Student: A proline, the second of two in a row, sits in a loop where a nanobody meets our target, a DUF5655 domain-containing protein from the Bacteroidota/Chlorobiota group.

The target sequence is: MKDKLTESFLLSIEEIEPILLKEHFKKYSFVKKGYAYFIQYRRKDCEVEFIFGPPEFQIEFIVFTTKGKFSFKDLLKEPDIANWVKKNKYNQADRRDIRNEIVWFVELLKISLPIIE

The starting nanobody is: QVQLQESGGGVVGPGGSLRLACAFSGRSFSTFGFAWFRQTPGEERDFVAAITSDGSRTSYGDFVEGRFTITRDNAKNTVNLQMNFLKPEDTADYYCAARDTSDDDYEKFYWGQGTQVTVSS

Structure prediction before any mutation:
Amino acid sequence: MKDKLTESFLLSIEEIEPILLKEHFKKYSFVKKGYAYFIQYRRKDCEVEFIFGPPEFQIEFIVFTTKGKFSFKDLLKEPDIANWVKKNKYNQADRRDIRNEIVWFVELLKISLPIIE
Amino acid sequence: QVQLQESGGGVVGPGGSLRLACAFSGRSFSTFGFAWFRQTPGEERDFVAAITSDGSRTSYGDFVEGRFTITRDNAKNTVNLQMNFLKPEDTADYYCAARDTSDDDYEKFYWGQGTQVTVSS
Repeated sequence: MKDKLTESFLLSIEEIEPILLKEHFKKYSFVKKGYAYFIQYRRKDCEVEFIFGPPEFQIEFIVFTTKGKFSFKDLLKEPDIANWVKKNKYNQADRRDIRNEIVWFVELLKISLPIIE
Repeated sequence: QVQLQESGGGVVGPGGSLRLACAFSGRSFSTFGFAWFRQTPGEERDFVAAITSDGSRTSYGDFVEGRFTITRDNAKNTVNLQMNFLKPEDTADYYCAARDTSDDDYEKFYWGQGTQVTVSS
């Protein structure tokens, strides 16, 4: 698929891999299914998945632990995580910056893991 | 139950314009994001344009180069693709596709049957 948003996502996810590696997440899977990309990173007893594609071109973020599967909506059910999200804006500005969105989700991962592991 | 019906395809000369429409029915239009794809025989479908369910963002394939515009009309439950400055390489079957954005199945698209655009030189 040839579009600027997907190209930016693929470049940006590659650029942030060192940040995930510092948290002990290694790339486990990189798959295109239909028109969306599914990218999984794994550490002991934990996996994070990023999904990106049309028509929304939104980063979907899912964490798997021994306690289960946690989508972004599931994470927001935790009061401390929901408070963090309110204080740390996740928005679609006029000029979209996919790299910063990925970094934001990595910070969300870091604050979520002590709660959902 | 979800049904998509494309219209507006046809034959046009180079530099011409066409306006495609996608009529949507069967479920709540407002939770669906939409895309246009195109396909030539023997090839995969190429991404043309997308519009989010709330209409706040649009995206285009690189080959569009500012020539096409996707819009949605929530009152008519339609999505349109205005195509200007058409080139022979724009000749293809054009498909409307929809995804329910309240659903977490990212592979689940509903597809119309397509409308042929032919740009003859």

Tutor: Every structure and effect on binding here comes from computation, not experiment. Residues are numbered sequentially along each chain, without an antibody numbering scheme.

Student: The binder's A50, in CDR2, rests against target P55 and F57. In what direction, if any, would A50L move binding?

Tutor: Sharply downward, by prediction. No reliable binding arrangement emerges, so we can only infer that leucine needs more room than this loop leaves.

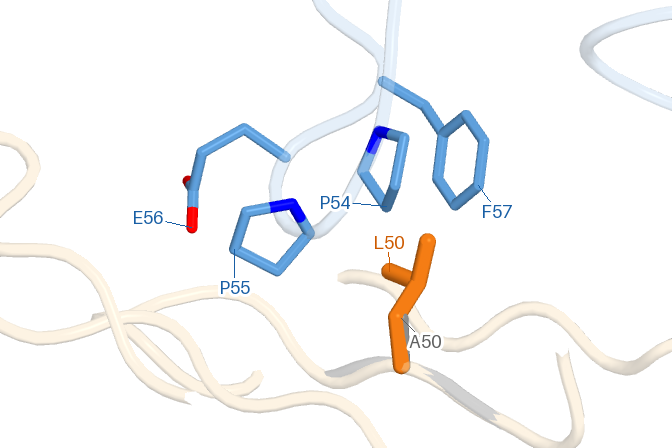
A50L is overlaid on the earlier design's pose, with the old side chain gray, the new one orange and target P54, P55, E56 and F57 blue. Throughout, dashed lines are the polar contacts of just the one model drawn; some don't hold up in repeat predictions, and the text doesn't count them.

Student: In CDR3, E107 lies against target K33. Would E107F make the binder better?

Tutor: Probably not; it is predicted to be worse. Phenylalanine keeps that contact and reaches target F38, but losing a negative charge beside the lysine may outweigh the added packing.

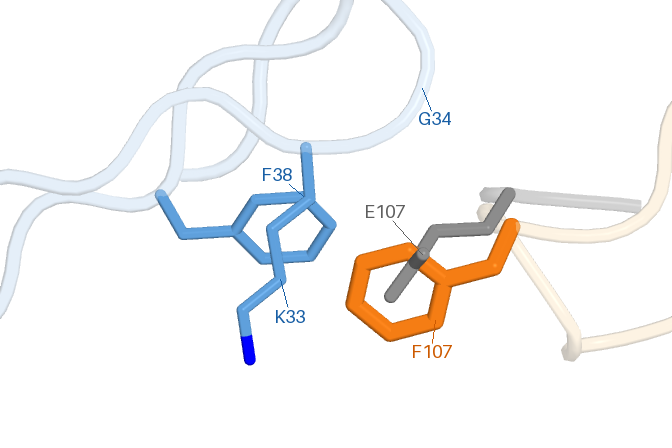
E107F is shown with target K33, G34 and F38.

Student: T101, also in CDR3, touches target E56. Does the T101Y variant gain or lose affinity?

Tutor: It loses a great deal of predicted affinity. The variant cannot be placed on the target with confidence, perhaps because the large ring crowds the loop.

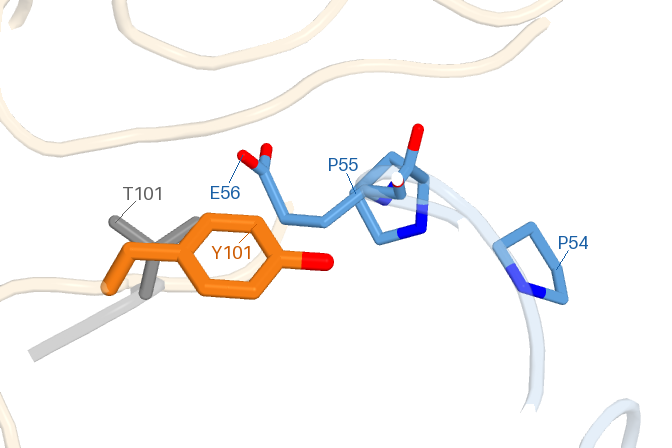
T101Y is overlaid on the earlier design's pose beside target P54, P55 and E56.

Student: F109 in CDR3 sits on the target's proline pair, P54 and P55. Does binding get worse or better with F109W?

Tutor: Better, the prediction says, making this the best design so far. Tryptophan keeps both prolines and adds target Y35, while binder R57 gains a hydrogen bond to the backbone of target F57. Prolines pack well against aromatic faces, so the broader ring plausibly covers this patch more fully.

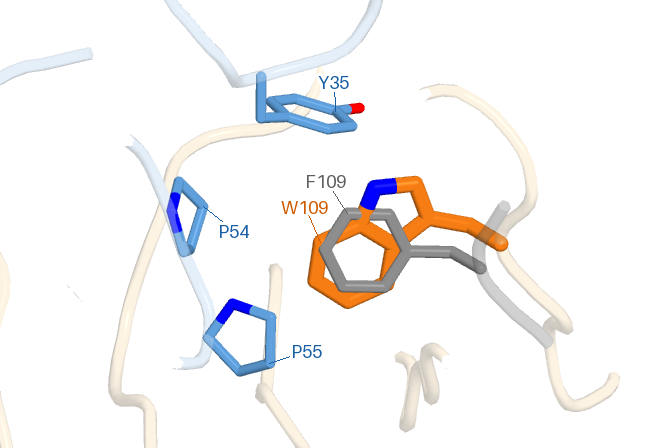
F109W is shown with target Y35, P54 and P55.

Student: With W109 carried forward, does T101A, trimming the threonine that meets target E56, sacrifice binding strength?

Tutor: No, computed strength is preserved. Alanine still reaches E56, suggesting that a small residue suffices. Binder S53 and S59 gain hydrogen bonds, while W109 loses target Y35, so that contact may not be tryptophan's whole advantage.

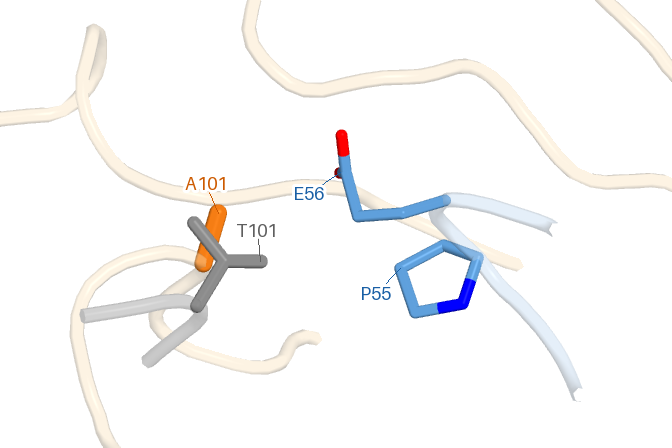
T101A is shown with target P55 and E56.

Student: S53 in CDR2 hydrogen-bonds through its backbone to target E56. Which way, if any, would S53R move binding?

Tutor: Predicted binding stays put. Arginine makes the same backbone bond, which probably depends little on the side chain, and its charge forms no salt bridge with the glutamate.

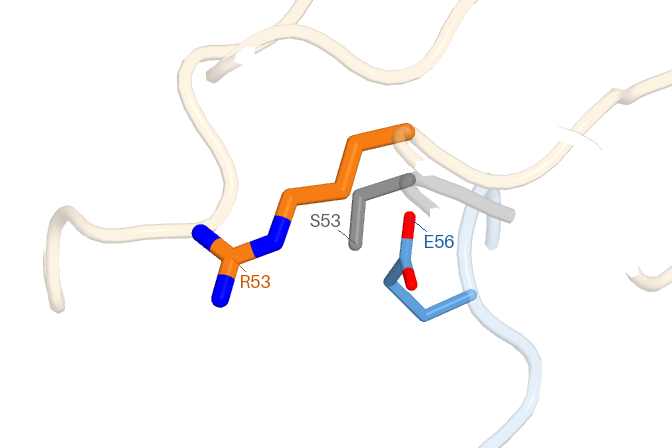
S53R is shown with target E56.

Student: R57 in CDR2 bonds to the backbone of target F57 and lies against the target's similarly charged R95. Would R57I improve the binder?

Tutor: Probably not; it looks unchanged in the prediction. Isoleucine still touches R95, and relief from charge repulsion may offset the lost hydrogen bond. The best design so far still carries only F109W.

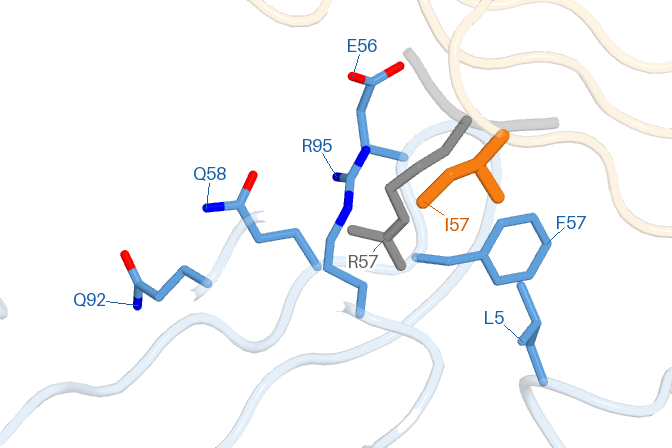
R57I is shown with target residues including E56, F57, Q58 and R95.

Student: D104 in CDR3 only grazes target K69. Does D104R gain or lose affinity?

Tutor: Neither; modelled affinity is conserved. Arginine forms a salt bridge with target E60 but sits near the positive K69, and binder Y106 loses its contact with E60. These effects may cancel.

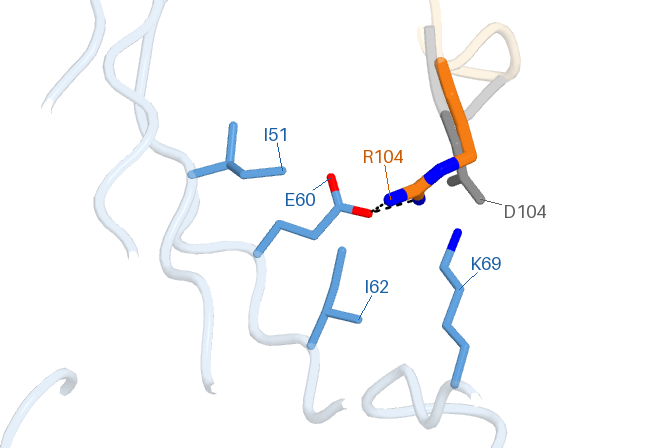
D104R is shown with target I51, E60, I62 and K69.

Student: T52 in CDR2 leans on target E56. Is binding worse or better with T52W?

Tutor: Far worse, by prediction. Tryptophan touches target E56 and Q58 and bonds to the E56 backbone, but binder S53 and R57 lose their hydrogen bonds to that loop. The bulky ring seems to make its contacts at its neighbours' expense.

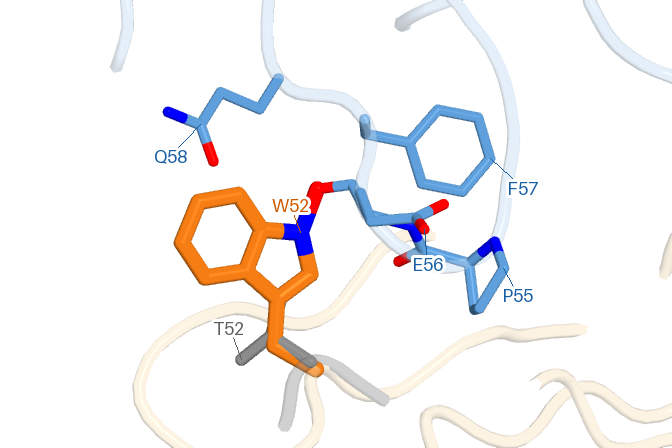
T52W is shown with target P55, E56, F57 and Q58.

Student: Binder W109 covers target Y35, P54 and P55. Does W109V sacrifice binding strength?

Tutor: Yes, much of the predicted strength goes. Valine makes no lasting contact with the target, and binder R57 loses its bond to target F57. A short, branched side chain apparently cannot span the patch, hydrophobic though it is.

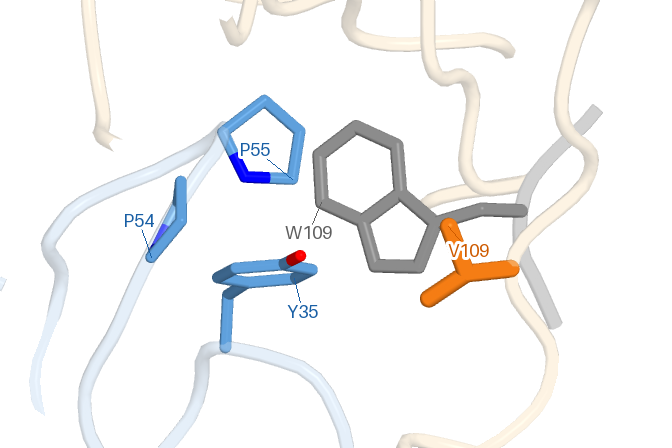
W109V is shown with target Y35, P54 and P55.

Student: In what direction would W109S, replacing that same ring over the prolines and tyrosine, move binding?

Tutor: Steeply downward, as computed. There is no dependable structure to inspect, but small, polar serine presumably lacks the broad surface that phenylalanine and tryptophan offer.

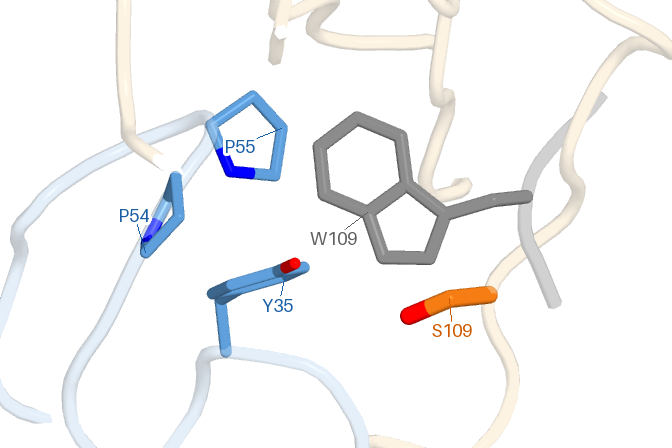
W109S is shown with target Y35, P54 and P55.

Student: Back at binder T52, against target E56, would T52N make the binder better?

Tutor: Probably, yes; predicted binding improves, and N52 joins W109 in the best design so far. Asparagine keeps the E56 contact, and its backbone bonds to that of target P55. Binder S53 and S59 gain hydrogen bonds to target E56 and D3 respectively. This compact, polar residue may help CDR2 settle against the loop.

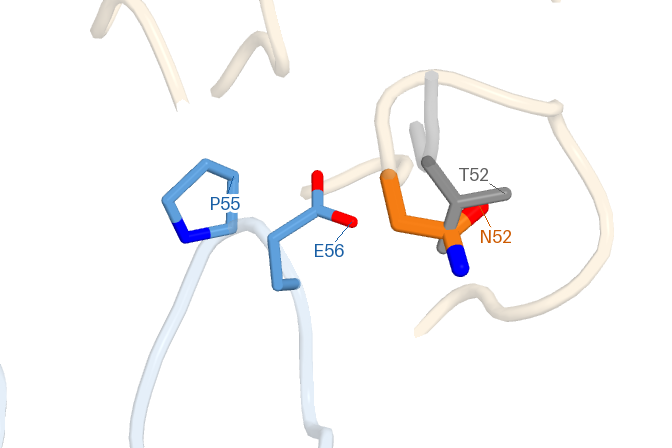
T52N is shown with target P55 and E56.

Student: Binder N52 now bonds to target P55 and touches E56. Does N52P gain or lose affinity against the best design so far?

Tutor: Neither; expected affinity holds. Proline keeps the E56 contact but loses the P55 bond, so that bond appears dispensable. New contacts may compensate: binder R57 meets target L5, and binder D62 makes a backbone bond with target K2.

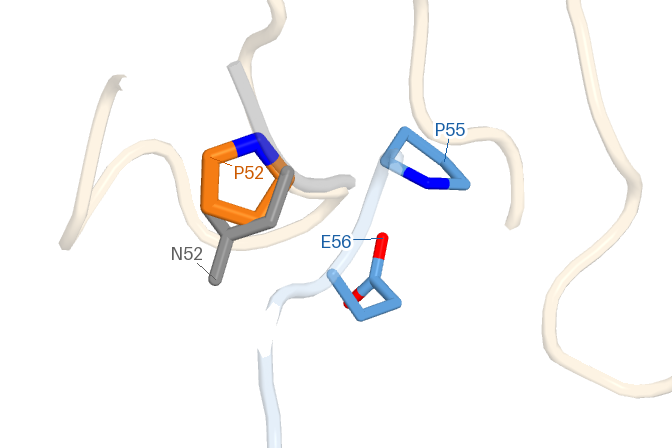
N52P is shown with target P55 and E56.

Student: F34 in CDR1 scarcely reaches target P55. Does binding get worse or better with F34L?

Tutor: Most likely neither, according to the prediction. Leucine is just as peripheral, which probably explains why the substitution matters so little.

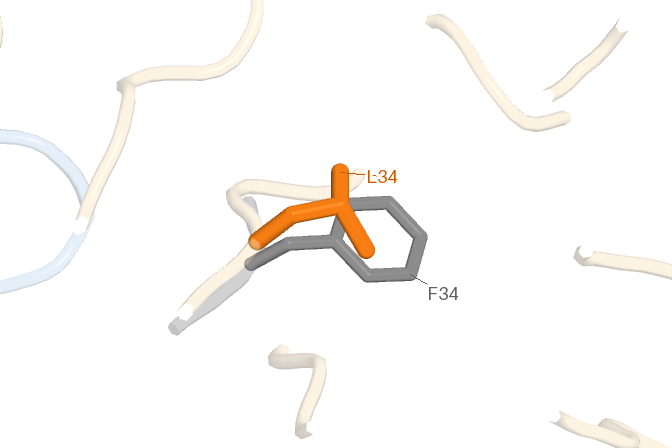
F34L is shown with no target residue close enough to be drawn.

Student: Does N52L, replacing the asparagine beside target P55 and E56, sacrifice strength?

Tutor: Yes, the predicted loss is large. Leucine still touches E56, but the binder shifts, losing the backbone bonds from its positions 52 and 53 and the contact between its F37 and target Y35. Leucine is near asparagine in size, so its greasy, branched tip may be what suits this polar spot poorly.

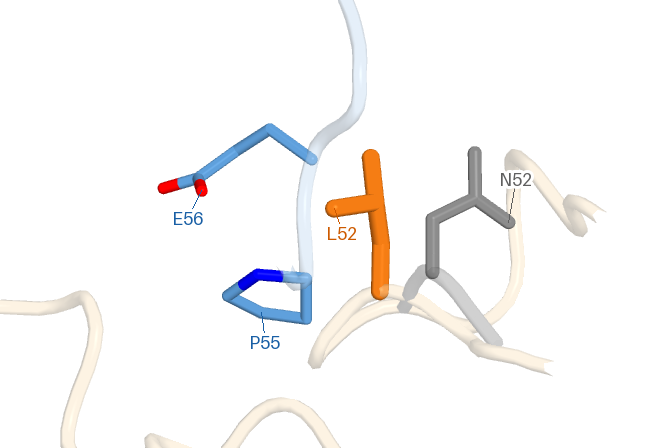
N52L is shown with target P55 and E56.

Student: And which way would N52K, at that same contact with target P55 and E56, move binding?

Tutor: In no direction; computed binding stays level, and N52 is retained. Lysine keeps both contacts and adds a hydrogen bond to target Q58. Length seems acceptable here when the side chain is flexible and ends in a polar group.

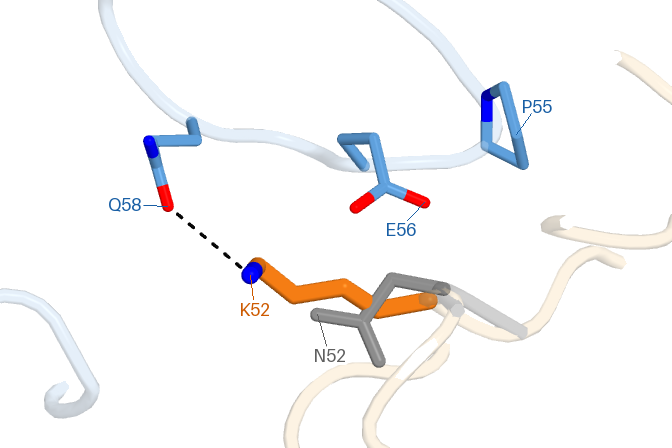
N52K is shown with target P55, E56 and Q58.

Student: In the design with N52, binder R57 touches target F57 and the positive R95, bonds to the F57 backbone and forms a salt bridge with target E101. Would R57I make this binder better?

Tutor: Probably, yes; it is predicted to bind better and is kept. Isoleucine gives up the polar bonds and nestles against target F57 and Q58. Hydrophobic packing and less repulsion from R95 may explain the gain. The same substitution is neutral alongside T52, so its value seems to depend on how CDR2 sits.

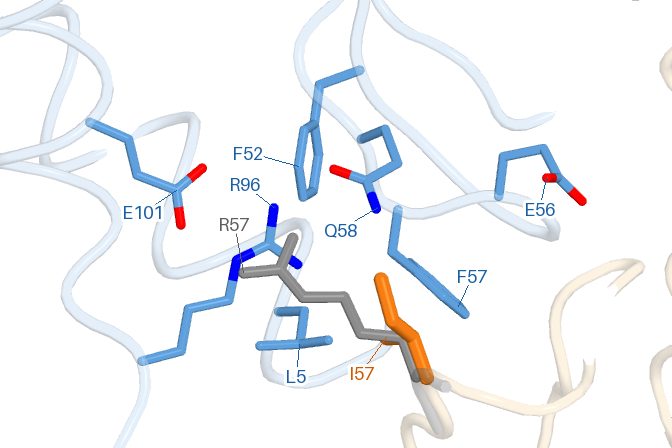
R57I is shown with target residues including L5, F57, Q58, R96 and E101.

Student: Which design is best overall?

Tutor: The one combining T52N, R57I and F109W. It is predicted to bind far better than the start, with a confidently modelled interface.

Its sequence is: QVQLQESGGGVVGPGGSLRLACAFSGRSFSTFGFAWFRQTPGEERDFVAAINSDGSITSYGDFVEGRFTITRDNAKNTVNLQMNFLKPEDTADYYCAARDTSDDDYEKWYWGQGTQVTVSS

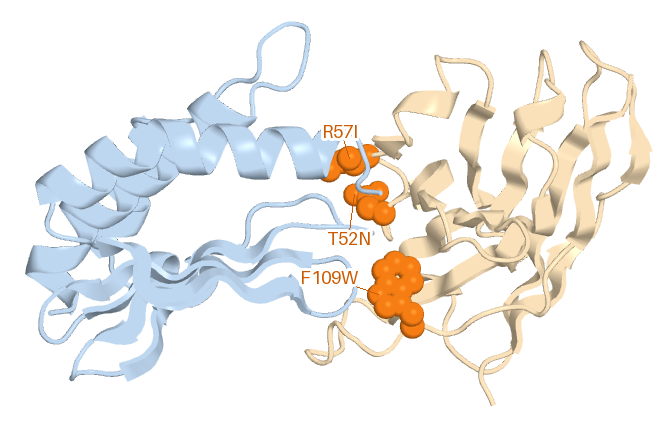
The final complex is shown with the target pale blue, the binder pale orange and the side chains that differ from the start as orange spheres.

Student: What does this target want from a binder?

Tutor: The predictions favor a broad aromatic ring at binder position 109, with tryptophan the best of those tried, over target Y35, P54 and P55. Along the target loop from P55 to Q58, they favor asparagine at binder position 52, where proline or lysine does about as well, and isoleucine at 57 once asparagine is present.

They also favor keeping binder positions 50 and 101 small, and glutamate over phenylalanine at 107, beside target K33. Around this core, binder Y106 lies on target F38 and I51, binder F37 and W111 meet target Y35, and binder S59, Y60 and D62 hold the target's N-terminal stretch, though no substitution tests those roles.

The things to avoid, by these predictions, are small residues at binder position 109 and bulky hydrophobic or aromatic ones at 50, 52 and 101.